# A minibinder against an Inhella cupin

The target was a quercetin dioxygenase-like cupin family protein from Inhella, possibly a single domain of it: MITNANQSSWALQTRQVVNHRVHQAQTLAVQSGRLWLTGAGRLDAPAQDFVLERGQTLRLEPGQSVLIEALQPSDFLLAESL

The starting design was a 64-residue minibinder: QFEMSPEMFEFIKKLAKENPEKAEKLMKEAKESILFEEGMSPEEKEYIIANWIYRRYRDEFLKQ

Predicted structure:
Amino acid sequence: MITNANQSSWALQTRQVVNHRVHQAQTLAVQSGRLWLTGAGRLDAPAQDFVLERGQTLRLEPGQSVLIEALQPSDFLLAESL
Amino acid sequence: QFEMSPEMFEFIKKLAKENPEKAEKLMKEAKESILFEEGMSPEEKEYIIANWIYRRYRDEFLKQ
Repeated sequence: MITNANQSSWALQTRQVVNHRVHQAQTLAVQSGRLWLTGAGRLDAPAQDFVLERGQTLRLEPGQSVLIEALQPSDFLLAESL
Repeated sequence: QFEMSPEMFEFIKKLAKENPEKAEKLMKEAKESILFEEGMSPEEKEYIIANWIYRRYRDEFLKQ
């Protein structure tokens, strides 16, 4: 993981999974590979699945927890949004 | 705080009752695959593991 003040860089190997808790609004941006994301369900918001590839982004909101799984070796950024 | 949805909770209970060997295998696979954050509570870890299992097999369950 390489970080600066408002973004972090991640690399995952195939089948590795991280659970990422979102404390401030962020944008996830896929730099390479393919990710399978599942949002953690809440009592009033069922979990949603996303498959993201290079060049795709997803906005993450505070209070969310997401499972991020690499379907192939992948690099992605998490950058704070306003 | 993360809470299991009723559907996820019932699926996990059914899996553990009907096929405890598969449930144990999936638990092991989840723990080997998931990189847990430092300081995470046991309840949070259990939720994450259950969510991992559910999302992989919910389609099989829903097709019945």

The site lay mostly on the target's β-strands. A stretch running from the end of the binder's helix 2 into a loop followed the target's V17 and V18, with binder residues S33 and L35 making backbone hydrogen bonds to V17. The binder's helix 3 covered the target's N19, W36, T38 and L67. Around these contacts were salt bridges, from the binder's E37 and E44 to the target's R21, from R55 and R56 to its E69, and from R58 to its D49. All structures and changes in binding described here were computed, not measured.

## Helix 3 and the loop along the strand

The outcome of R to Y at binder position 55 was a predicted loss of binding. In helix 3, the arginine had lain against the target's W36, T38 and L67, hydrogen-bonded to T38 and paired with E69. Tyrosine offers a flat packing surface but no positive charge, and probably could not combine these jobs. The variant had no reliable pose, and the starting design was kept.

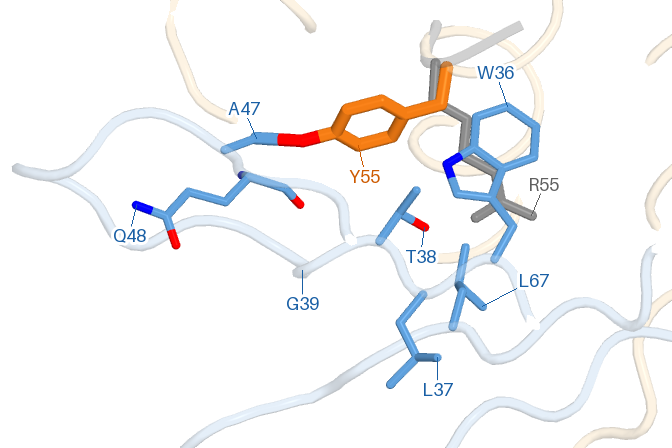
R to Y at position 55 near the target's W36, T38 and L67, with the old side chain gray, the new one orange and target residues blue. In every panel, a dashed line is a polar contact in that particular model; the text goes by what most predictions agree on, which may be fewer bonds.

A variant with L to I at position 35, I to V at 48 and W to Q at 52 was expected to bind more strongly than the starting design. In the loop, I35 kept the backbone bond to the target's V17 and the contact with V18, while in helix 3, V48 still rested on the target's N19. Q52 touched V17 as the tryptophan had, and added a hydrogen bond to the target's E69. That bond is a plausible source of the gain, though the substitutions were not separated. All three were carried forward.

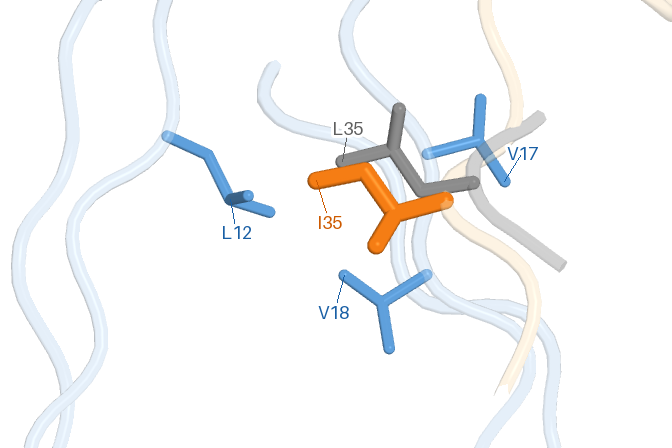
L to I at position 35, with the target's L12, V17 and V18.

Next came I to Q at position 35 with E to K at 37, which hurt predicted binding. Q35 preserved the contacts with the target's V17 and V18. E37, however, had packed against the target's R21, bonded to its backbone and formed a salt bridge with it, whereas K37 only grazed N19, H20 and R21, and the pose shifted. Putting a positive charge beside an arginine may have been costly, as may putting a polar amide against a valine. Neither substitution was kept.

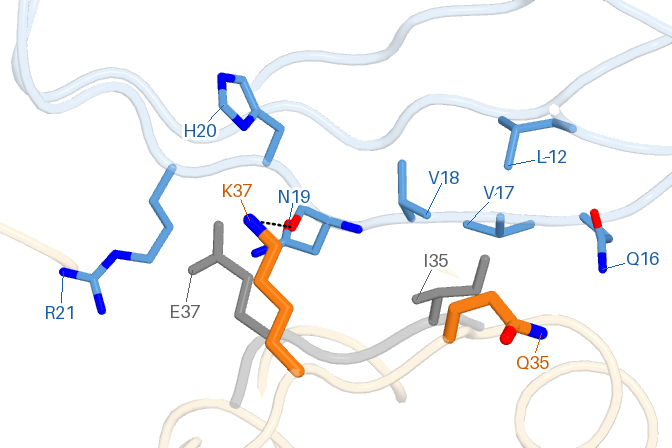
I to Q at position 35 and E to K at 37, along the target's Q16 to R21.

With M to N at position 40 and Q to W at 52, the modelled grip on the target was looser than that of the best design so far. The loop residue M40 had only brushed the target's N19, and N40 made no lasting contact. The restored tryptophan still lay on the target's V17 but lost the hydrogen bond to E69, and a new salt bridge from the binder's E29 to the target's R15 did not make up the difference. This fitted a useful role for Q52 without isolating it.

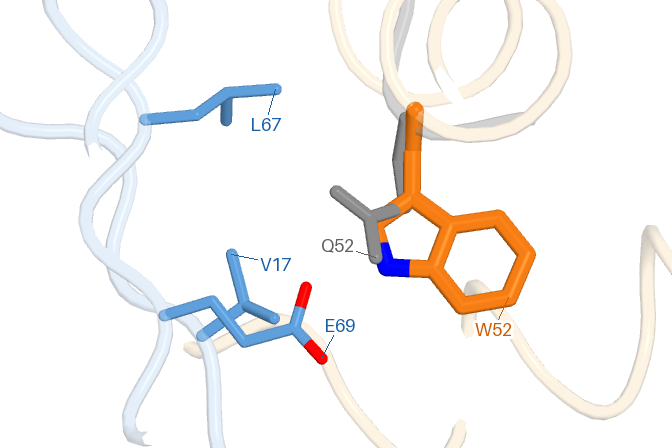
Q to W at position 52, with the target's V17, L67 and E69.

## The loops and the middle of helix 3

For E to P at position 37 alone, the short version was likely worse binding. Proline has neither a charge nor a side-chain hydrogen-bonding group, and the glutamate's interactions with the target's R21 disappeared. The binder adopted a different pose, with P37 against the target's V51 and E53. In this design, the glutamate seemed to help hold the loop at its site.

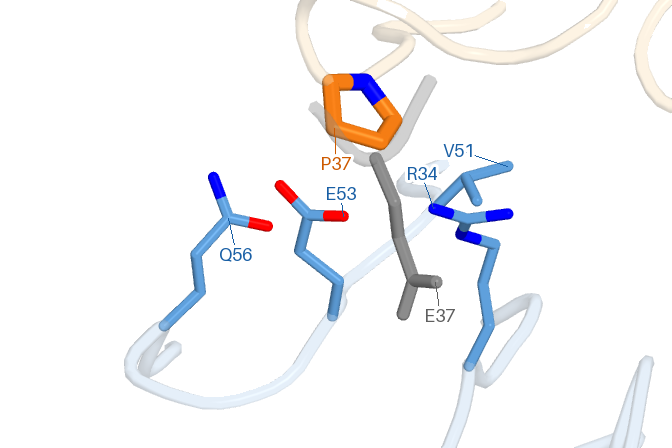
E to P at position 37, with the old binder laid onto the new pose near the target's R34, V51, E53 and Q56.

Against the best design so far, Q to H at position 1 with N to H at binder position 19 was computed to bind more strongly. Neither loop position touched the target consistently, before or after, so the contacts did not explain the gain. Both histidines were carried forward.

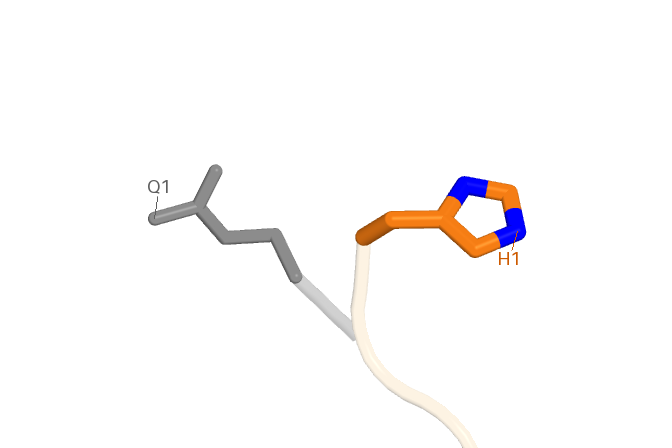
Q to H at position 1, with no target residue close enough to be drawn.

The outcome of I to V at position 35 with N to V at 51 was a large predicted loss of binding. I35 had made backbone bonds to the target's V17 and N19 and rested on V18, but V35 retained only the bond to V17. The binder's V51, in helix 3, touched the target's L67 as the asparagine had. Its neighbor Q52 lost hold of the target's V17 and E69, while the binder's D59 gained a contact with W36. The disturbance thus reached both loop and helix, and could not be assigned to one substitution.

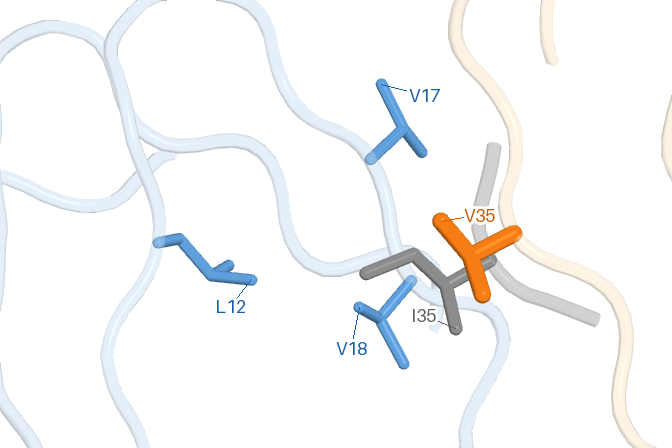
I to V at position 35, with the target's L12, V17 and V18.

E to P at position 37, now in the design carrying both histidines, was expected to bind far more weakly than the best design so far. Again the glutamate's packing, hydrogen bond and salt bridge with the target's R21 were lost, and the proline lay against the target's V51 and E53 in a different pose. The glutamate stayed.

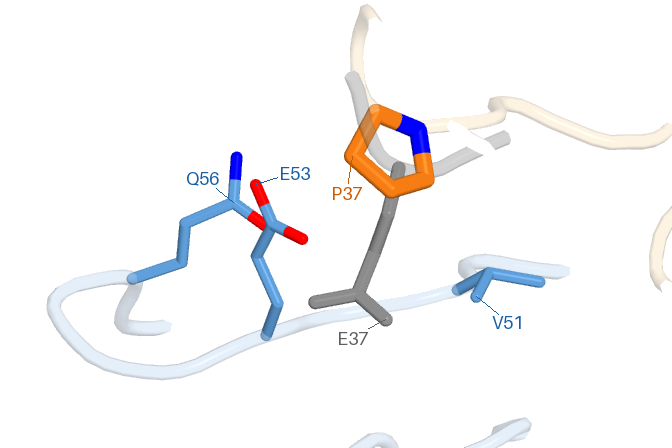
E to P at position 37, with the old binder laid onto the new pose near the target's V51, E53 and Q56.

Then came I to M at position 34 with Q to K at 52, which badly hurt predicted binding. Both original residues had leaned on the target's V17, from the loop and helix 3 respectively, and Q52 had also bonded to E69. Lysine might seem a natural partner for that glutamate, but the variant gave no dependable pose. Two longer, more flexible side chains may have fitted poorly around V17.

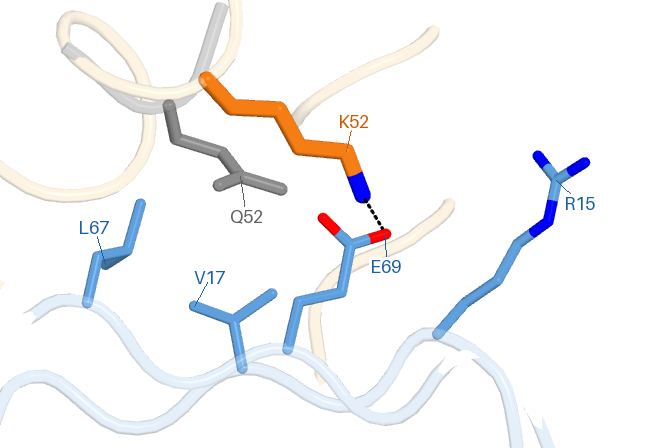
Q to K at position 52, with the target's R15, V17, L67 and E69.

## Helix 2 and the face around L67

With S to L at position 33 and Y to N at 47, the modelled grip was tighter than before. At the end of helix 2, L33 kept the backbone bond to the target's V17 and added packing against R15, whose long aliphatic stem can suit a leucine. In helix 3, Y47 had just skimmed the target's A40 and G41, and N47 made no persistent contact.

Meanwhile the binder's F2 settled against the target's G39, A40 and S65, and the binder's N51 left L67. Removing the tyrosine may have made room for the phenylalanine, though either substitution could have contributed to the gain. Both were carried forward.

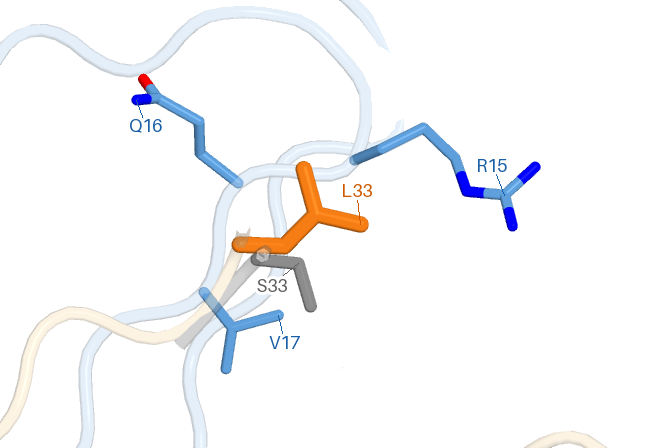
S to L at position 33, with the target's R15, Q16 and V17.

For R to M at position 55 with R to H at 58, the short version was likely much worse binding. These helix 3 arginines had paired with the target's E69 and D49, respectively, and R55 had also covered W36, T38 and L67. Methionine can imitate an arginine's stem but not its charged tip, and histidine is shorter and mostly neutral. No trustworthy pose emerged, plausibly because both charges were gone.

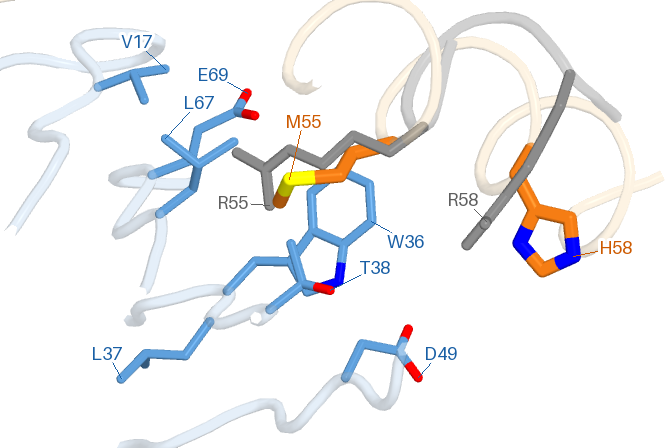
R to M at position 55 and R to H at 58, with the target's W36, T38, D49, L67 and E69.

Against the best design so far, I to V at position 35 on its own was computed to bind far more weakly. The valine kept the backbone bonds to the target's V17 and N19 and still touched V18, although elsewhere the binder's F2 lost contact with G39. These small changes hardly explained so large a drop. Valine is one carbon shorter than isoleucine and may have filled the space beside V18 less well, which could also have contributed when it was paired with the substitution at 51.

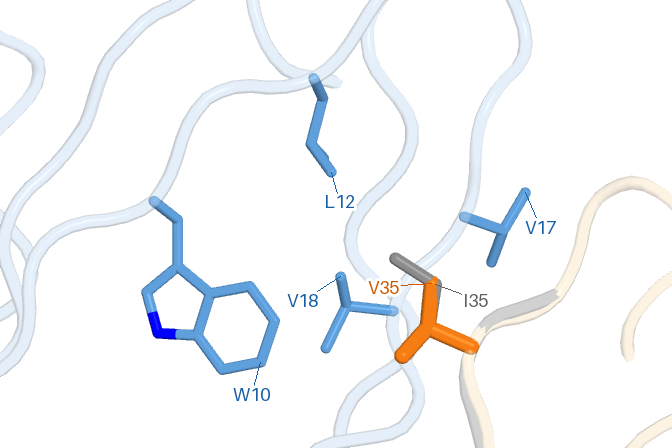
I to V at position 35, with the target's W10, L12, V17 and V18.

The outcome of F to I at position 2 was a predicted loss of binding. From the binder's N-terminal loop, the phenylalanine had spread over the target's G39, A40, S65, V66 and L67. Isoleucine only grazed the target's N19 and S65, and the return of the binder's N51 to L67 did not compensate. This patch of mostly small residues apparently suited a broad, flat ring, and F2 was retained.

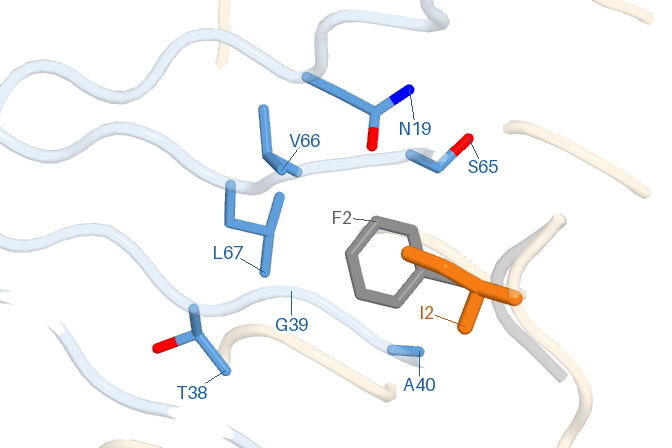
F to I at position 2, with the target's N19, G39, A40, S65, V66 and L67.

## The loop near R21 and the helix over W36

E to P at position 37, this time in the design carrying L33 and N47, was expected to bind more strongly than the best design so far. Here the glutamate had touched the target's H20 and R21 and bonded to the backbone of R21, but no longer formed the salt bridge. The proline packed against the target's N19, within the established site.

The glutamate probably had less to offer in this background, and the added contacts of F2 and L33 may have held the pose well enough for a stiffer loop to pay off. The substitution that had twice lowered predicted binding was now carried forward.

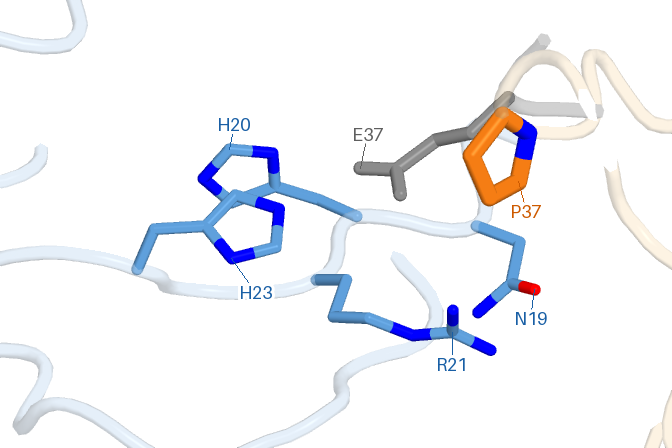
E to P at position 37, with the target's N19, H20, R21 and H23.

Next was I to F at position 34 with R to L at 55, which severely hurt predicted binding and left no credible pose. I34 had rested on the target's V17, where an aromatic ring may have been too bulky. Leucine at 55 could in principle pack against the target's W36 and L67, but could not reproduce the arginine's bonds to T38 and E69.

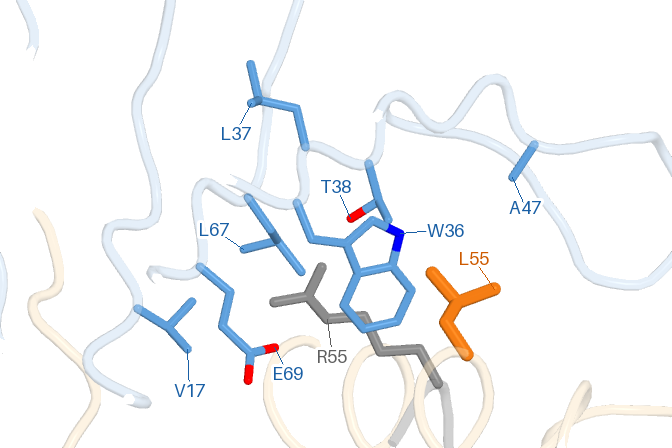
R to L at position 55, with the target's W36, T38, L67 and E69.

With I to L at position 34 and R to Q at 55, the modelled grip was far looser than before, again without a reliable pose. Leucine preserves the size of the side chain on the target's V17 while changing its branching. Glutamine can form hydrogen bonds, but lacks the reach and charge that arginine had brought to the target's E69. Losing R55 was the likelier cause, though position 34 was never changed alone.

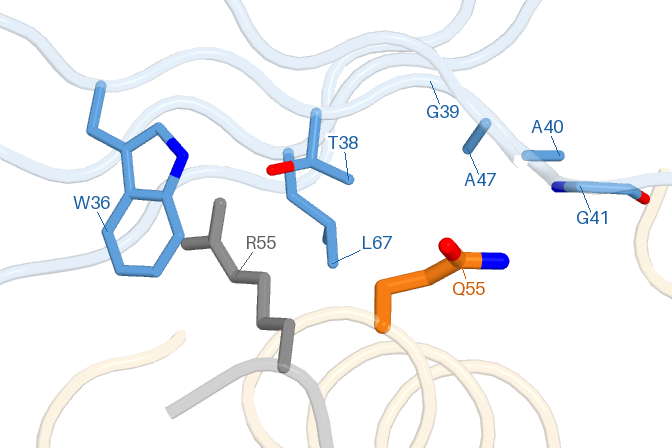
R to Q at position 55, with the target's W36, T38 and L67.

For Q to H at position 52 with R to K at 55, the short version was likely much worse binding. Both original side chains had engaged the target's E69, and the variant could not be placed with confidence. Lysine keeps the positive charge but lacks the flat guanidinium group that can stack on a tryptophan while donating hydrogen bonds. Charge alone may therefore be insufficient at 55, although histidine at 52 could also have been responsible.

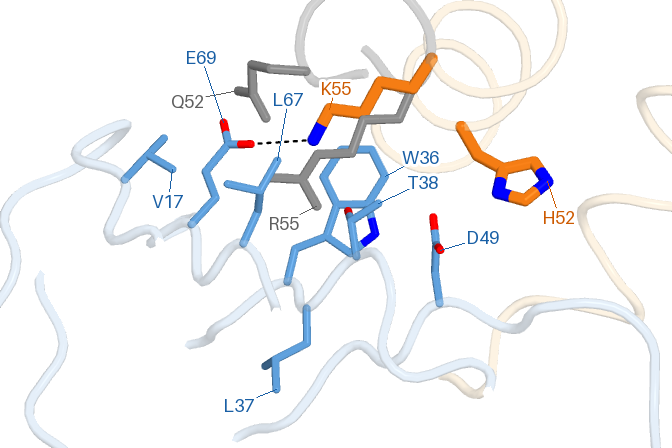
R to K at position 55 and Q to H at 52, with the target's V17, W36, T38, L67 and E69.

## What this target wants

The best design overall was the variant that added P37 to H1, H19, L33, I35, N47, V48 and Q52, and it was predicted to bind far better than the start, with a confidently modelled interface: HFEMSPEMFEFIKKLAKEHPEKAEKLMKEAKELIIFPEGMSPEEKENVIANQIYRRYRDEFLKQ

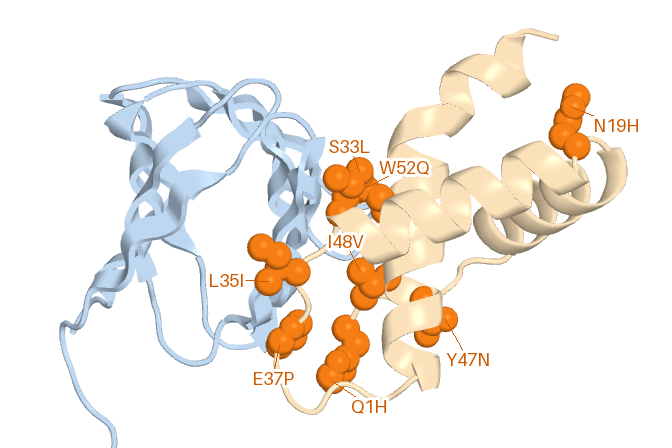
The whole final complex, with the target pale blue, the binder pale orange and the side chains that differ from the start as orange spheres.

The predictions favor a binder that pairs its backbone with the target's V17 and N19, through positions 33 and 35, and lines that strand with aliphatic side chains. In the best design, L33 lay on the target's R15, I34 on V17, I35 on V18 and V48 on N19. The fit at 35 appears delicate, and shortening isoleucine to valine should be avoided. At position 2, the predictions favor an aromatic ring over isoleucine for the patch around the target's G39, A40 and S65.

On helix 3, they favor arginine at 55, lying across the target's W36, T38 and L67 and reaching E69. Every variant lacking it lost a reliable pose, though only tyrosine was tested alone. Glutamine at 52 and arginine at 56 also engaged E69, with R56 sitting close to the like charge of the target's R15. The binder's R58, E44 and E29 supplied opposite charges for the target's D49, R21 and R15, although their individual contributions were not tested.

Position 37 depends on its surroundings. The predictions favor glutamate while it forms a salt bridge with the target's R21, and favor proline only in the design where that bridge had gone and L33, N47 and the packing of F2 were in place.